Designing a minibinder against a CopG domain protein

The surface this binder covers is mostly helical. Along one stretch, methionine and alanine side chains lie among arginines and a lysine. A loop carrying a tyrosine then leads to a helix with valine, leucine and methionine between polar residues. This surface belongs to a ribbon-helix-helix CopG domain-containing protein from an Actinomycetes bacterium, and the sequence shown may be just one domain of it.

Target sequence: MARAKTVGFAIPEDMLPDLDIVINEFAGGNRSEFLRVAVRHFRSRMMAERMKSIRTQLREERGVRTYTNAEVMALVREAKGKPPLEE

Starting minibinder, 92 residues: SREEIREQLLQFLEDHGLTEEEAEDFFDDFLDMLEDAAKNGESVQDVVDKAASQLKNYKLKSIASSDEIVEQAKDFLLAFIDVGPAELEARQ

In silico complex, binder last:
């Protein structure tokens, strides 16, 4: 248990039946596993929304872009860690 | 930064059940597809759509549906591409 910490949550009583349902459905009745599943799910959703926000900001600042073949090749080479092509 | 977006995409894929190696292979395949598109005149959007759709070939472990995961992956891939020209333009 070297990296786990115990944390407490106050849960409204009228939510407890639904909480039990989703713990059983998505985590086999394990409350700690359900929290881990929920964290991963919402983290993924948040990061995808951040990607949309980055794109929206870039379009507002720079306009909608289309890319030439040379621009795409340069992008790929940089991502692969290769030096730029000399032309 | 593009590398930060790449790292977040890899984490996103692992959160949905890919191994680290599978996630890295997915991204490398995307780069290869993007390179081929530059040679063949295929649009960037078509490459993103095809690459993201390959996620349906994996056995995903997630609350989200495979269609939802595919659409979210496109957001990462498109952001990765869109940030790249800003970095390339700074070089020129």
């Amino acid at each position: 248990m070297a990296r786990a910490k115990t944390v407490g949550f106050a849960i409204p009583e009228d939510m407890l039946p639904d909480l039990d349902i989703v713990i059983n459905e998505f985590a086999g009745g394990n409350r700690s596993e359900f929290l881990r599943v929920a964290v991963r799910h919402f983290r993924s959703r948040m990061m995808a929304e951040r990607m949309k926000s980055i794109r929206t900001q870039l379009r507002e600042e720079r306009g909608v872009r289309t890319y030439t073949n040379a621009e795409v090749m340069a992008l790929v080479r940089e991502a692969k860690g290769k030096p730029p092509l000399e032309e | 930064s593009r590398e930060e977006i790449r790292e977040q995409l890899l984490q996103f894929l692992e959160d949905h059940g890919l191994t680290e190696e599978e996630a890295e292979d997915f991204f490398d395949d995307f780069l290869d597809m993007l390179e081929d598109a530059a040679k063949n005149g295929e649009s960037v959007q078509d490459v993103v759509d095809k690459a993201a759709s390959q996620l349906k070939n994996y056995k995903l472990k997630s609350i989200a549906s495979s269609d939802e995961i595919v659409e979210q992956a496109k957001d990462f891939l498109l952001a990765f591409i869109d940030v790249g020209p800003a970095e390339l333009e700074a070089r020129q």

Binder helix 1 runs past target Arg40, Ser44 and Met51, helix 2 lies against the stretch from Asn69 to Lys80, and helix 4 reaches from Met47 to Tyr67. All structures here are predicted, and every change in binding is computed from them rather than measured. Each candidate adds substitutions to the template, the best design so far, and is compared with it.

1. F76N/E87D leaves predicted binding about the same. In binder helix 4, Phe76 rests on target Met47, Ala48 and Met51, whereas asparagine only grazes Ala48 and Met51. Position 87, previously without a steady contact, now meets target Leu58 and forms a salt bridge with Arg62, which binder Glu89 gives up. Gains may offset losses, and the starting design remains the template.

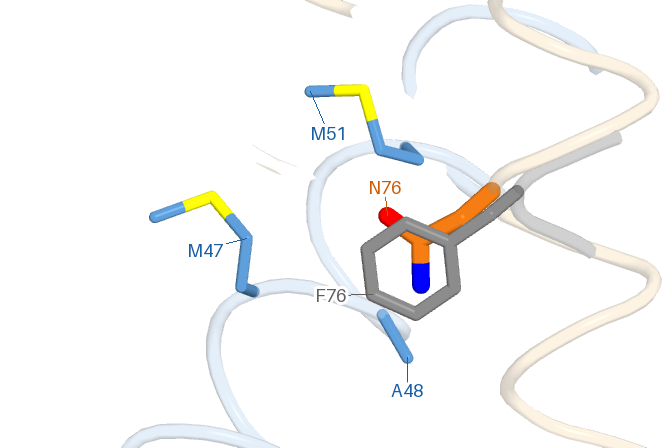
F76N beside target Met47, Ala48 and Met51, with the old side chain gray, the new one orange and target residues blue. The close-ups each come from a single predicted structure, whose polar contacts are dashed; a bond that most other predictions lack is treated as absent in the text.

2. Q8F/P85I is a much better predicted binder. In helix 1, Phe8 packs against target Met47 and Met51, which glutamine hardly reaches. In helix 4, Ile85 keeps proline's contact with target Tyr67 and adds Glu71 and Leu75, while binder Phe80 also gains Leu75. Both substitutions plausibly bury more nonpolar surface, though their contributions cannot be separated here. This candidate becomes the template.

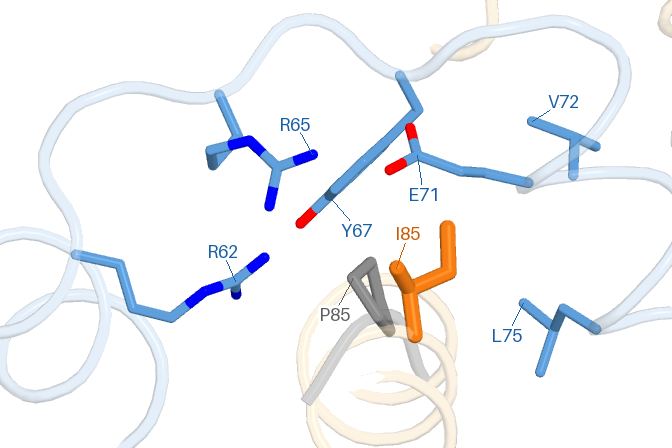
P85I with target Tyr67, Glu71, Val72 and Leu75.

3. A79I/I85V is less likely to bind, by the model. Binder Ile79 adds target Ile54 to alanine's contacts, but the shorter Val85 loses Glu71. Binder Ile5 also leaves target Met51, and binder Asp82 loses its salt bridge to Arg55. Crowding at 79 or thinner packing at 85 could be responsible. Neither substitution is kept.

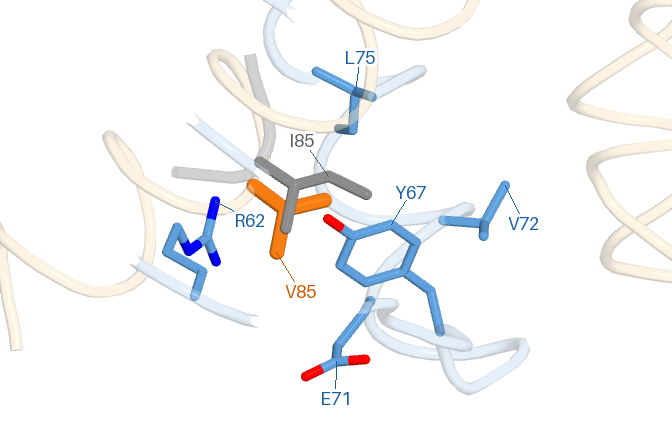
I85V with target Tyr67, Glu71 and Leu75.

4. L31N/A37L/A38V/F76S gives a much poorer predicted binder. In helix 2, Asn31 loses leucine's packing on target Ala79 and Lys80, Leu37 stays peripheral, and Val38 loses Val72, Met73 and the backbone hydrogen bond to Asn69. Binder Ser76 largely vacates the methionine patch around target Met47 and Met51. The combined loss of packing is a likely cause, and the template stands.

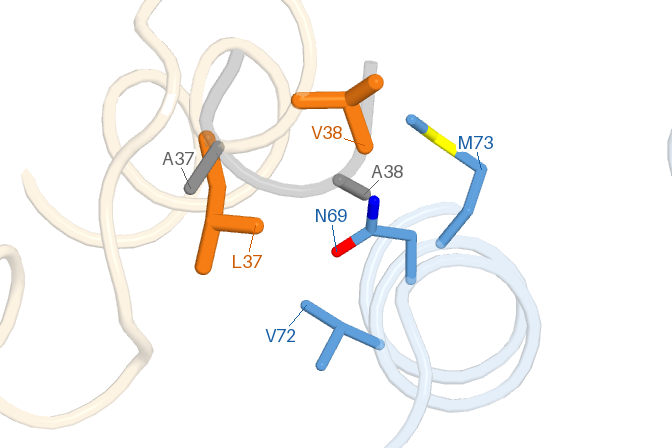
A38V and A37L near target Asn69, Val72 and Met73.

5. With H16N/I63L/A73V/I85P, the design is far less likely to bind, by the model. Restoring proline at 85 removes contact with target Glu71 and Leu75, and binder Phe80 and Leu88 also leave Leu75. Binder Asn16 loses histidine's hydrogen bond to Ser44, Leu63 keeps the same partners, and Val73 has no steady contact. Uncovering target Leu75 plausibly contributes. The set is discarded.

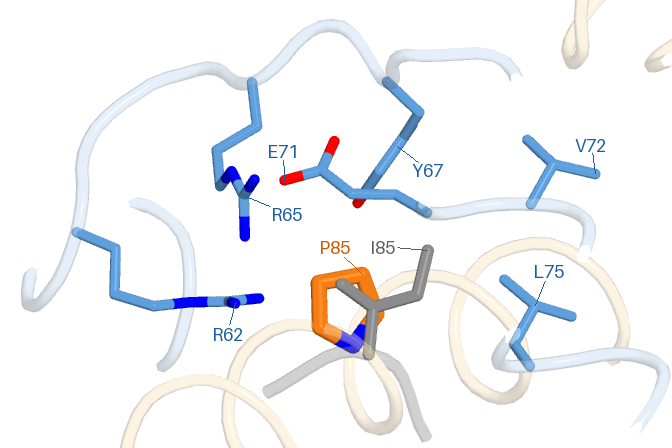
I85P beside target Tyr67, Glu71 and Leu75.

6. L34F/A38V/F76K/R91K is a much poorer predicted binder. Binder positions 34 and 91 keep their partners, but Val38 loses target Val72 and the backbone hydrogen bond to Asn69. Binder Lys76 retains only Met51, and a charged side chain probably suits this nonpolar patch poorly. Nothing is carried forward.

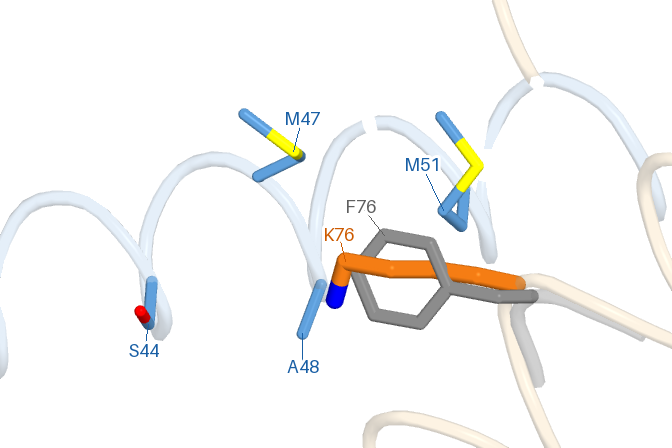
F76K with target Met47, Ala48 and Met51.

7. E35K/A38R is about as likely to bind as the template, by the model, and is not adopted. Reversing the charge at binder position 35 removes the salt bridge to target Lys80 but preserves packing on Met73 and Val76. Binder Arg38 touches only Asn69, without the backbone hydrogen bond. This tolerance suggests that the similar losses at 38 do not alone explain candidates 4 and 6.

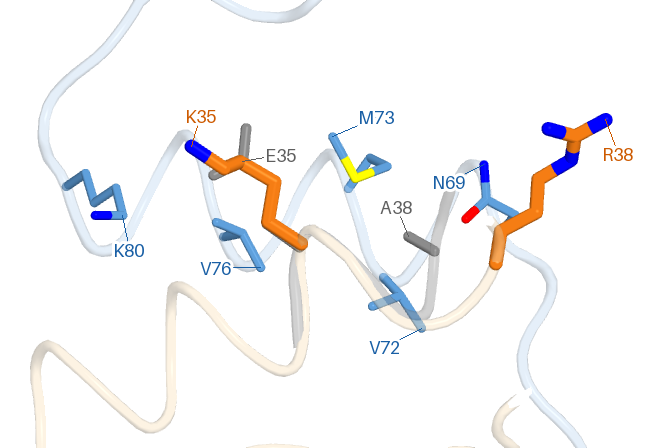
E35K and A38R along target Asn69, Met73, Val76 and Lys80.

8. F8W/D82E makes little difference to predicted binding. Binder Trp8 still covers the target methionines and adds Arg50. Binder Glu82 keeps the salt bridge to Arg55 and lies against Tyr67, but lacks aspartate's hydrogen bonds to Tyr67 and Arg62. Keeping the aromatic ring and the negative charge may be enough. The template is unchanged.

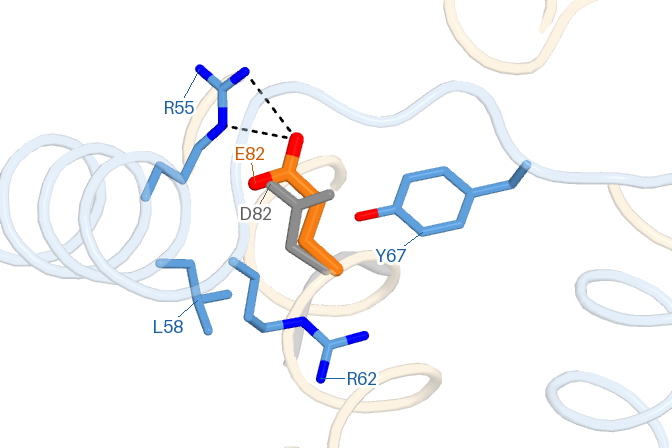
D82E among target Arg55, Leu58, Arg62 and Tyr67.

9. E35Y/L88I is neither a better nor a poorer predicted binder. Binder Tyr35 trades the salt bridge with target Lys80 for packing on Arg77. Binder Ile88, like leucine, sits on Ala74, Leu75 and Glu78. Nonpolar coverage is largely conserved, which fits the result, and the template stays.

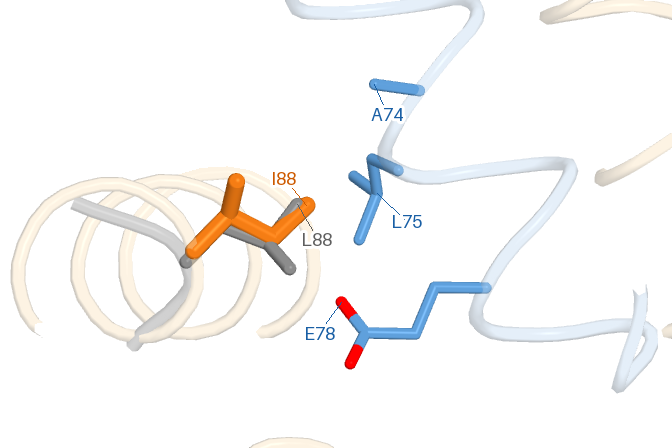
L88I against target Ala74, Leu75 and Glu78.

10. After R2N/L88V, predicted binding is about level. Binder Asn2 loses arginine's salt bridge to target Glu78, and the smaller Val88 no longer reaches Leu75. These contacts seem dispensable, although new packing of binder Asp82 on Tyr67 and Ala86 on Leu58 may compensate. Neither substitution is retained.

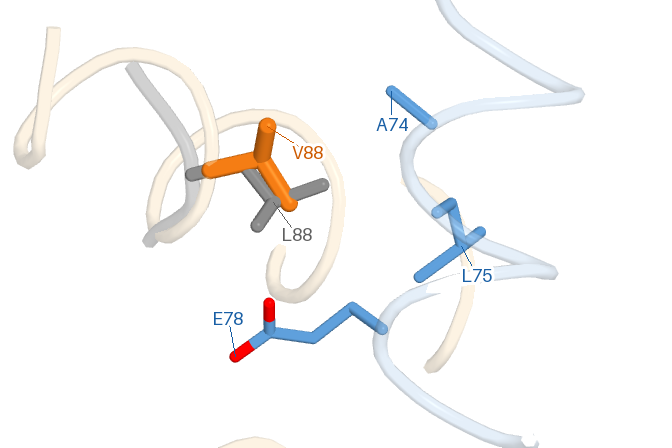
L88V against target Ala74, Leu75 and Glu78.

11. F12L/H16E/L31F/L78H yields a poorer predicted binder and is set aside. Binder Leu12 still meets target Ser44, Phe31 meets Ala79 and Lys80, and His78 meets Arg55. Binder Glu16, however, loses histidine's hydrogen bond and packing with Ser44, and Glu35 slips off Val76. Those losses may matter, but so may the altered fit at the other positions.

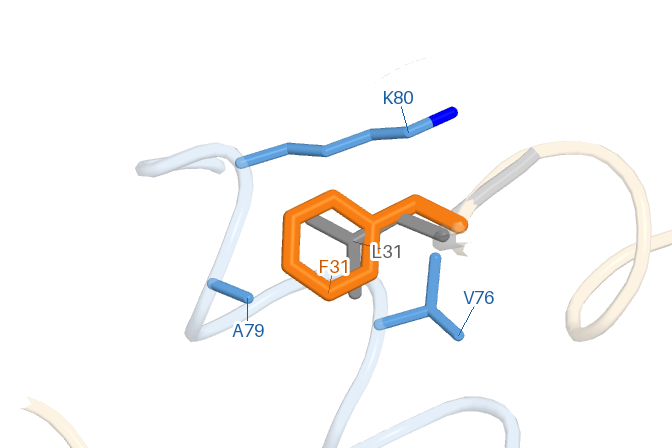
L31F near target Val76, Ala79 and Lys80.

12. R2G/F8H/D15E/L31N is a comparable predicted binder, so the template holds. Binder Gly2 loses target Glu78, His8 keeps Met47 but not Met51, and Asn31 only brushes leucine's former partners. Binder Glu15 preserves the salt bridge to Arg43 and exchanges packing on Arg40 for a hydrogen bond to Ser44. The contacts do not readily explain why these losses cost so little.

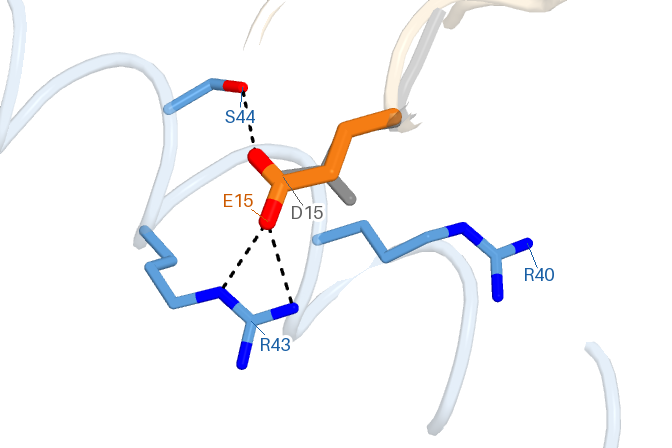
D15E beside target Arg40, Arg43 and Ser44.

13. R2Y/F26V/V47A/D75A is about equally likely to bind, by the model. Binder Tyr2 replaces the salt bridge to target Glu78 with a hydrogen bond, and Ala75 touches Lys52 as aspartate does. Binder positions 26 and 47 have no steady target contact before or after. The interface changes little, and none of these is carried forward.

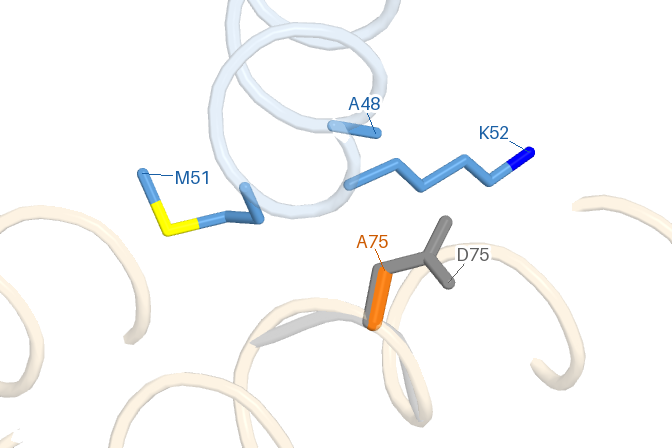
D75A with target Ala48, Met51 and Lys52.

14. F8Y/A37L/K39R/F76L leaves predicted binding much as it is. Binder Tyr8 keeps target Met51 and hydrogen-bonds to Arg50, while Gln11 takes over Met47. In helix 2, Leu37 remains marginal, Arg39 leaves target Met73, and Ala38 loses contacts too. Binder Leu76 still covers Ala48 and Met51, suggesting that a sizeable aliphatic side chain can stand in for phenylalanine. The template is retained.

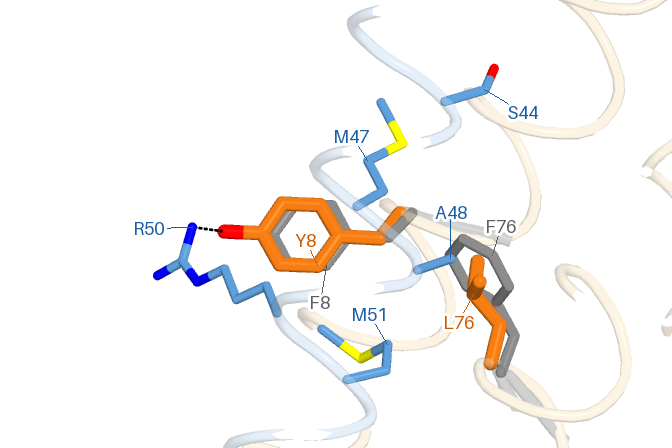
F8Y and F76L around target Met47, Ala48, Arg50 and Met51.

15. G41H/R91H produces a similar predicted binder. His41, in a binder loop, forms a hydrogen bond to target Asn69, which glycine scarcely touches. Binder His91 gives up arginine's salt bridge to Glu78. These polar contacts may cancel or may each be worth little, and the candidate is not kept.

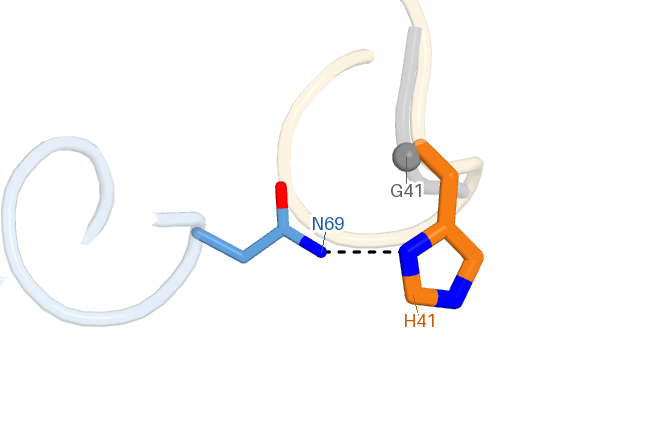
G41H next to target Asn69.

16. F76Y/I81L/L88Y/E89Y is much less likely to bind, by the model, and is dropped. Binder Tyr76 keeps phenylalanine's partners but brings a hydroxyl to a nonpolar patch. Binder Leu81 and Tyr88 both lose target Leu75. Binder Tyr89 replaces a like-charge approach to Glu71 with a hydrogen bond, but forfeits salt bridges to Arg62 and Arg65. Lost packing and lost charge pairing could both contribute.

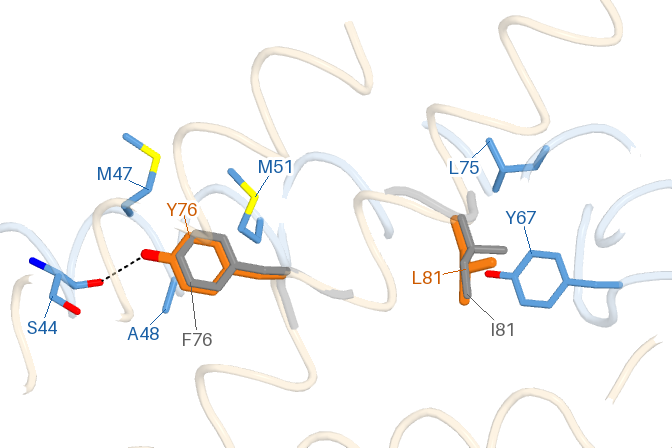
F76Y and I81L with target Met47, Ala48, Met51, Tyr67 and Leu75.

17. H16Y/K39M/L78Q/I85W makes a far poorer predicted binder. Binder positions 16, 39 and 78 keep their partners, and Gln78 adds a hydrogen bond to target Arg55. Binder Trp85 touches Tyr67 and Glu71 but loses Leu75, as does Phe80. The bulky ring may fit badly where isoleucine sits. The template stays as it is.

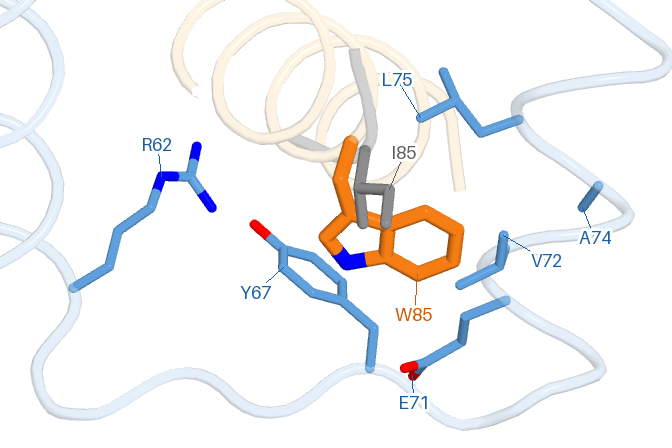
I85W among target Tyr67, Glu71, Val72 and Leu75.

18. By the model, F76A/D82M is far less likely to bind. Binder Ala76 retains target Met51 but cannot reach Met47 or Ala48. Binder Met82 lies against Arg55, Leu58 and Tyr67 without aspartate's salt bridge or hydrogen bonds. The added packing apparently fails to make up for the missing ring and charge, and both substitutions are rejected.

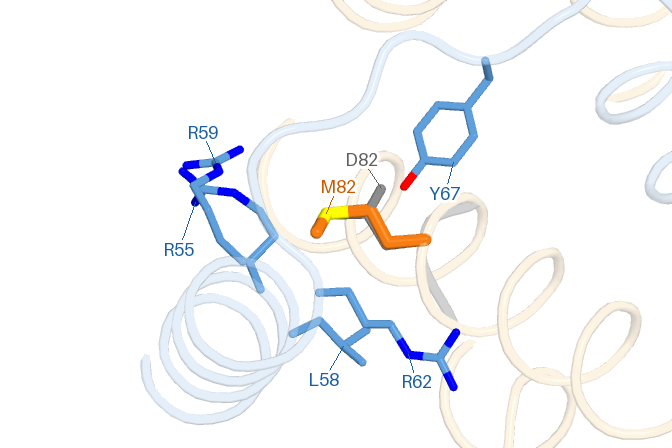
D82M among target Arg55, Leu58, Arg62 and Tyr67.

19. R2Y/H16N/S53G/I63P is a better predicted binder. Binder Tyr2 swaps the salt bridge to target Glu78 for a hydrogen bond and adds packing on target Ala79. Binder Asn16 keeps the hydrogen bond to Ser44, Gly53 makes no steady contact, and Pro63 covers target Phe26, Val37 and His41 just as isoleucine does. Proline might stiffen its loop, but the contacts do not clearly explain the gain. This candidate becomes the template.

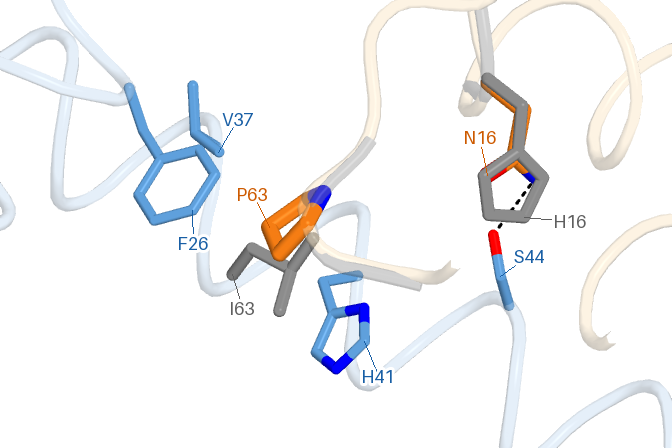
I63P and H16N with target Phe26, Val37, His41 and Ser44.

The best design is candidate 19, which carries R2Y/Q8F/H16N/S53G/I63P/P85I. It is a much better predicted binder than the starting design, and its interface is modelled with confidence.

Final sequence: SYEEIREFLLQFLEDNGLTEEEAEDFFDDFLDMLEDAAKNGESVQDVVDKAAGQLKNYKLKSPASSDEIVEQAKDFLLAFIDVGIAELEARQ

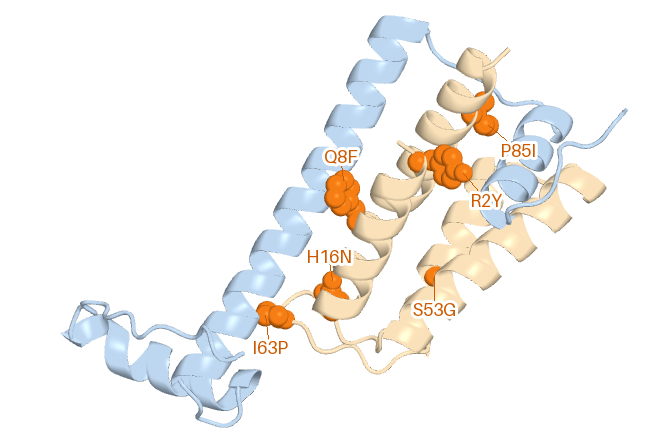
The final complex, with the target pale blue, the binder pale orange and side chains that differ from the start as orange spheres.

The predictions favor nonpolar coverage of two regions of this target. At target Tyr67 and Leu75, the preferred arrangement is isoleucine at binder position 85, supported by Phe80, Ile81 and Leu88. Candidates replacing that isoleucine with valine, proline or tryptophan all fare worse. At target Met47, Ala48 and Met51, the favored pair is binder Phe8 and Phe76. Other aromatic rings are tolerated at 8, and leucine at 76. Serine, alanine, lysine and tyrosine at 76 all accompany large losses and are best avoided, although asparagine is tolerated alongside E87D in the starting design.

Around these regions, the predictions favor an acidic side chain at binder position 82 facing target Arg55, a hydrogen bond from position 16 to Ser44, and a nonpolar loop residue such as proline at 63. Binder Glu89 is reasonable to keep near target Arg62 and Arg65, whereas the salt bridges from binder positions 2, 35 and 91 appear replaceable. Because every candidate combines substitutions, these preferences are inferences from patterns across designs.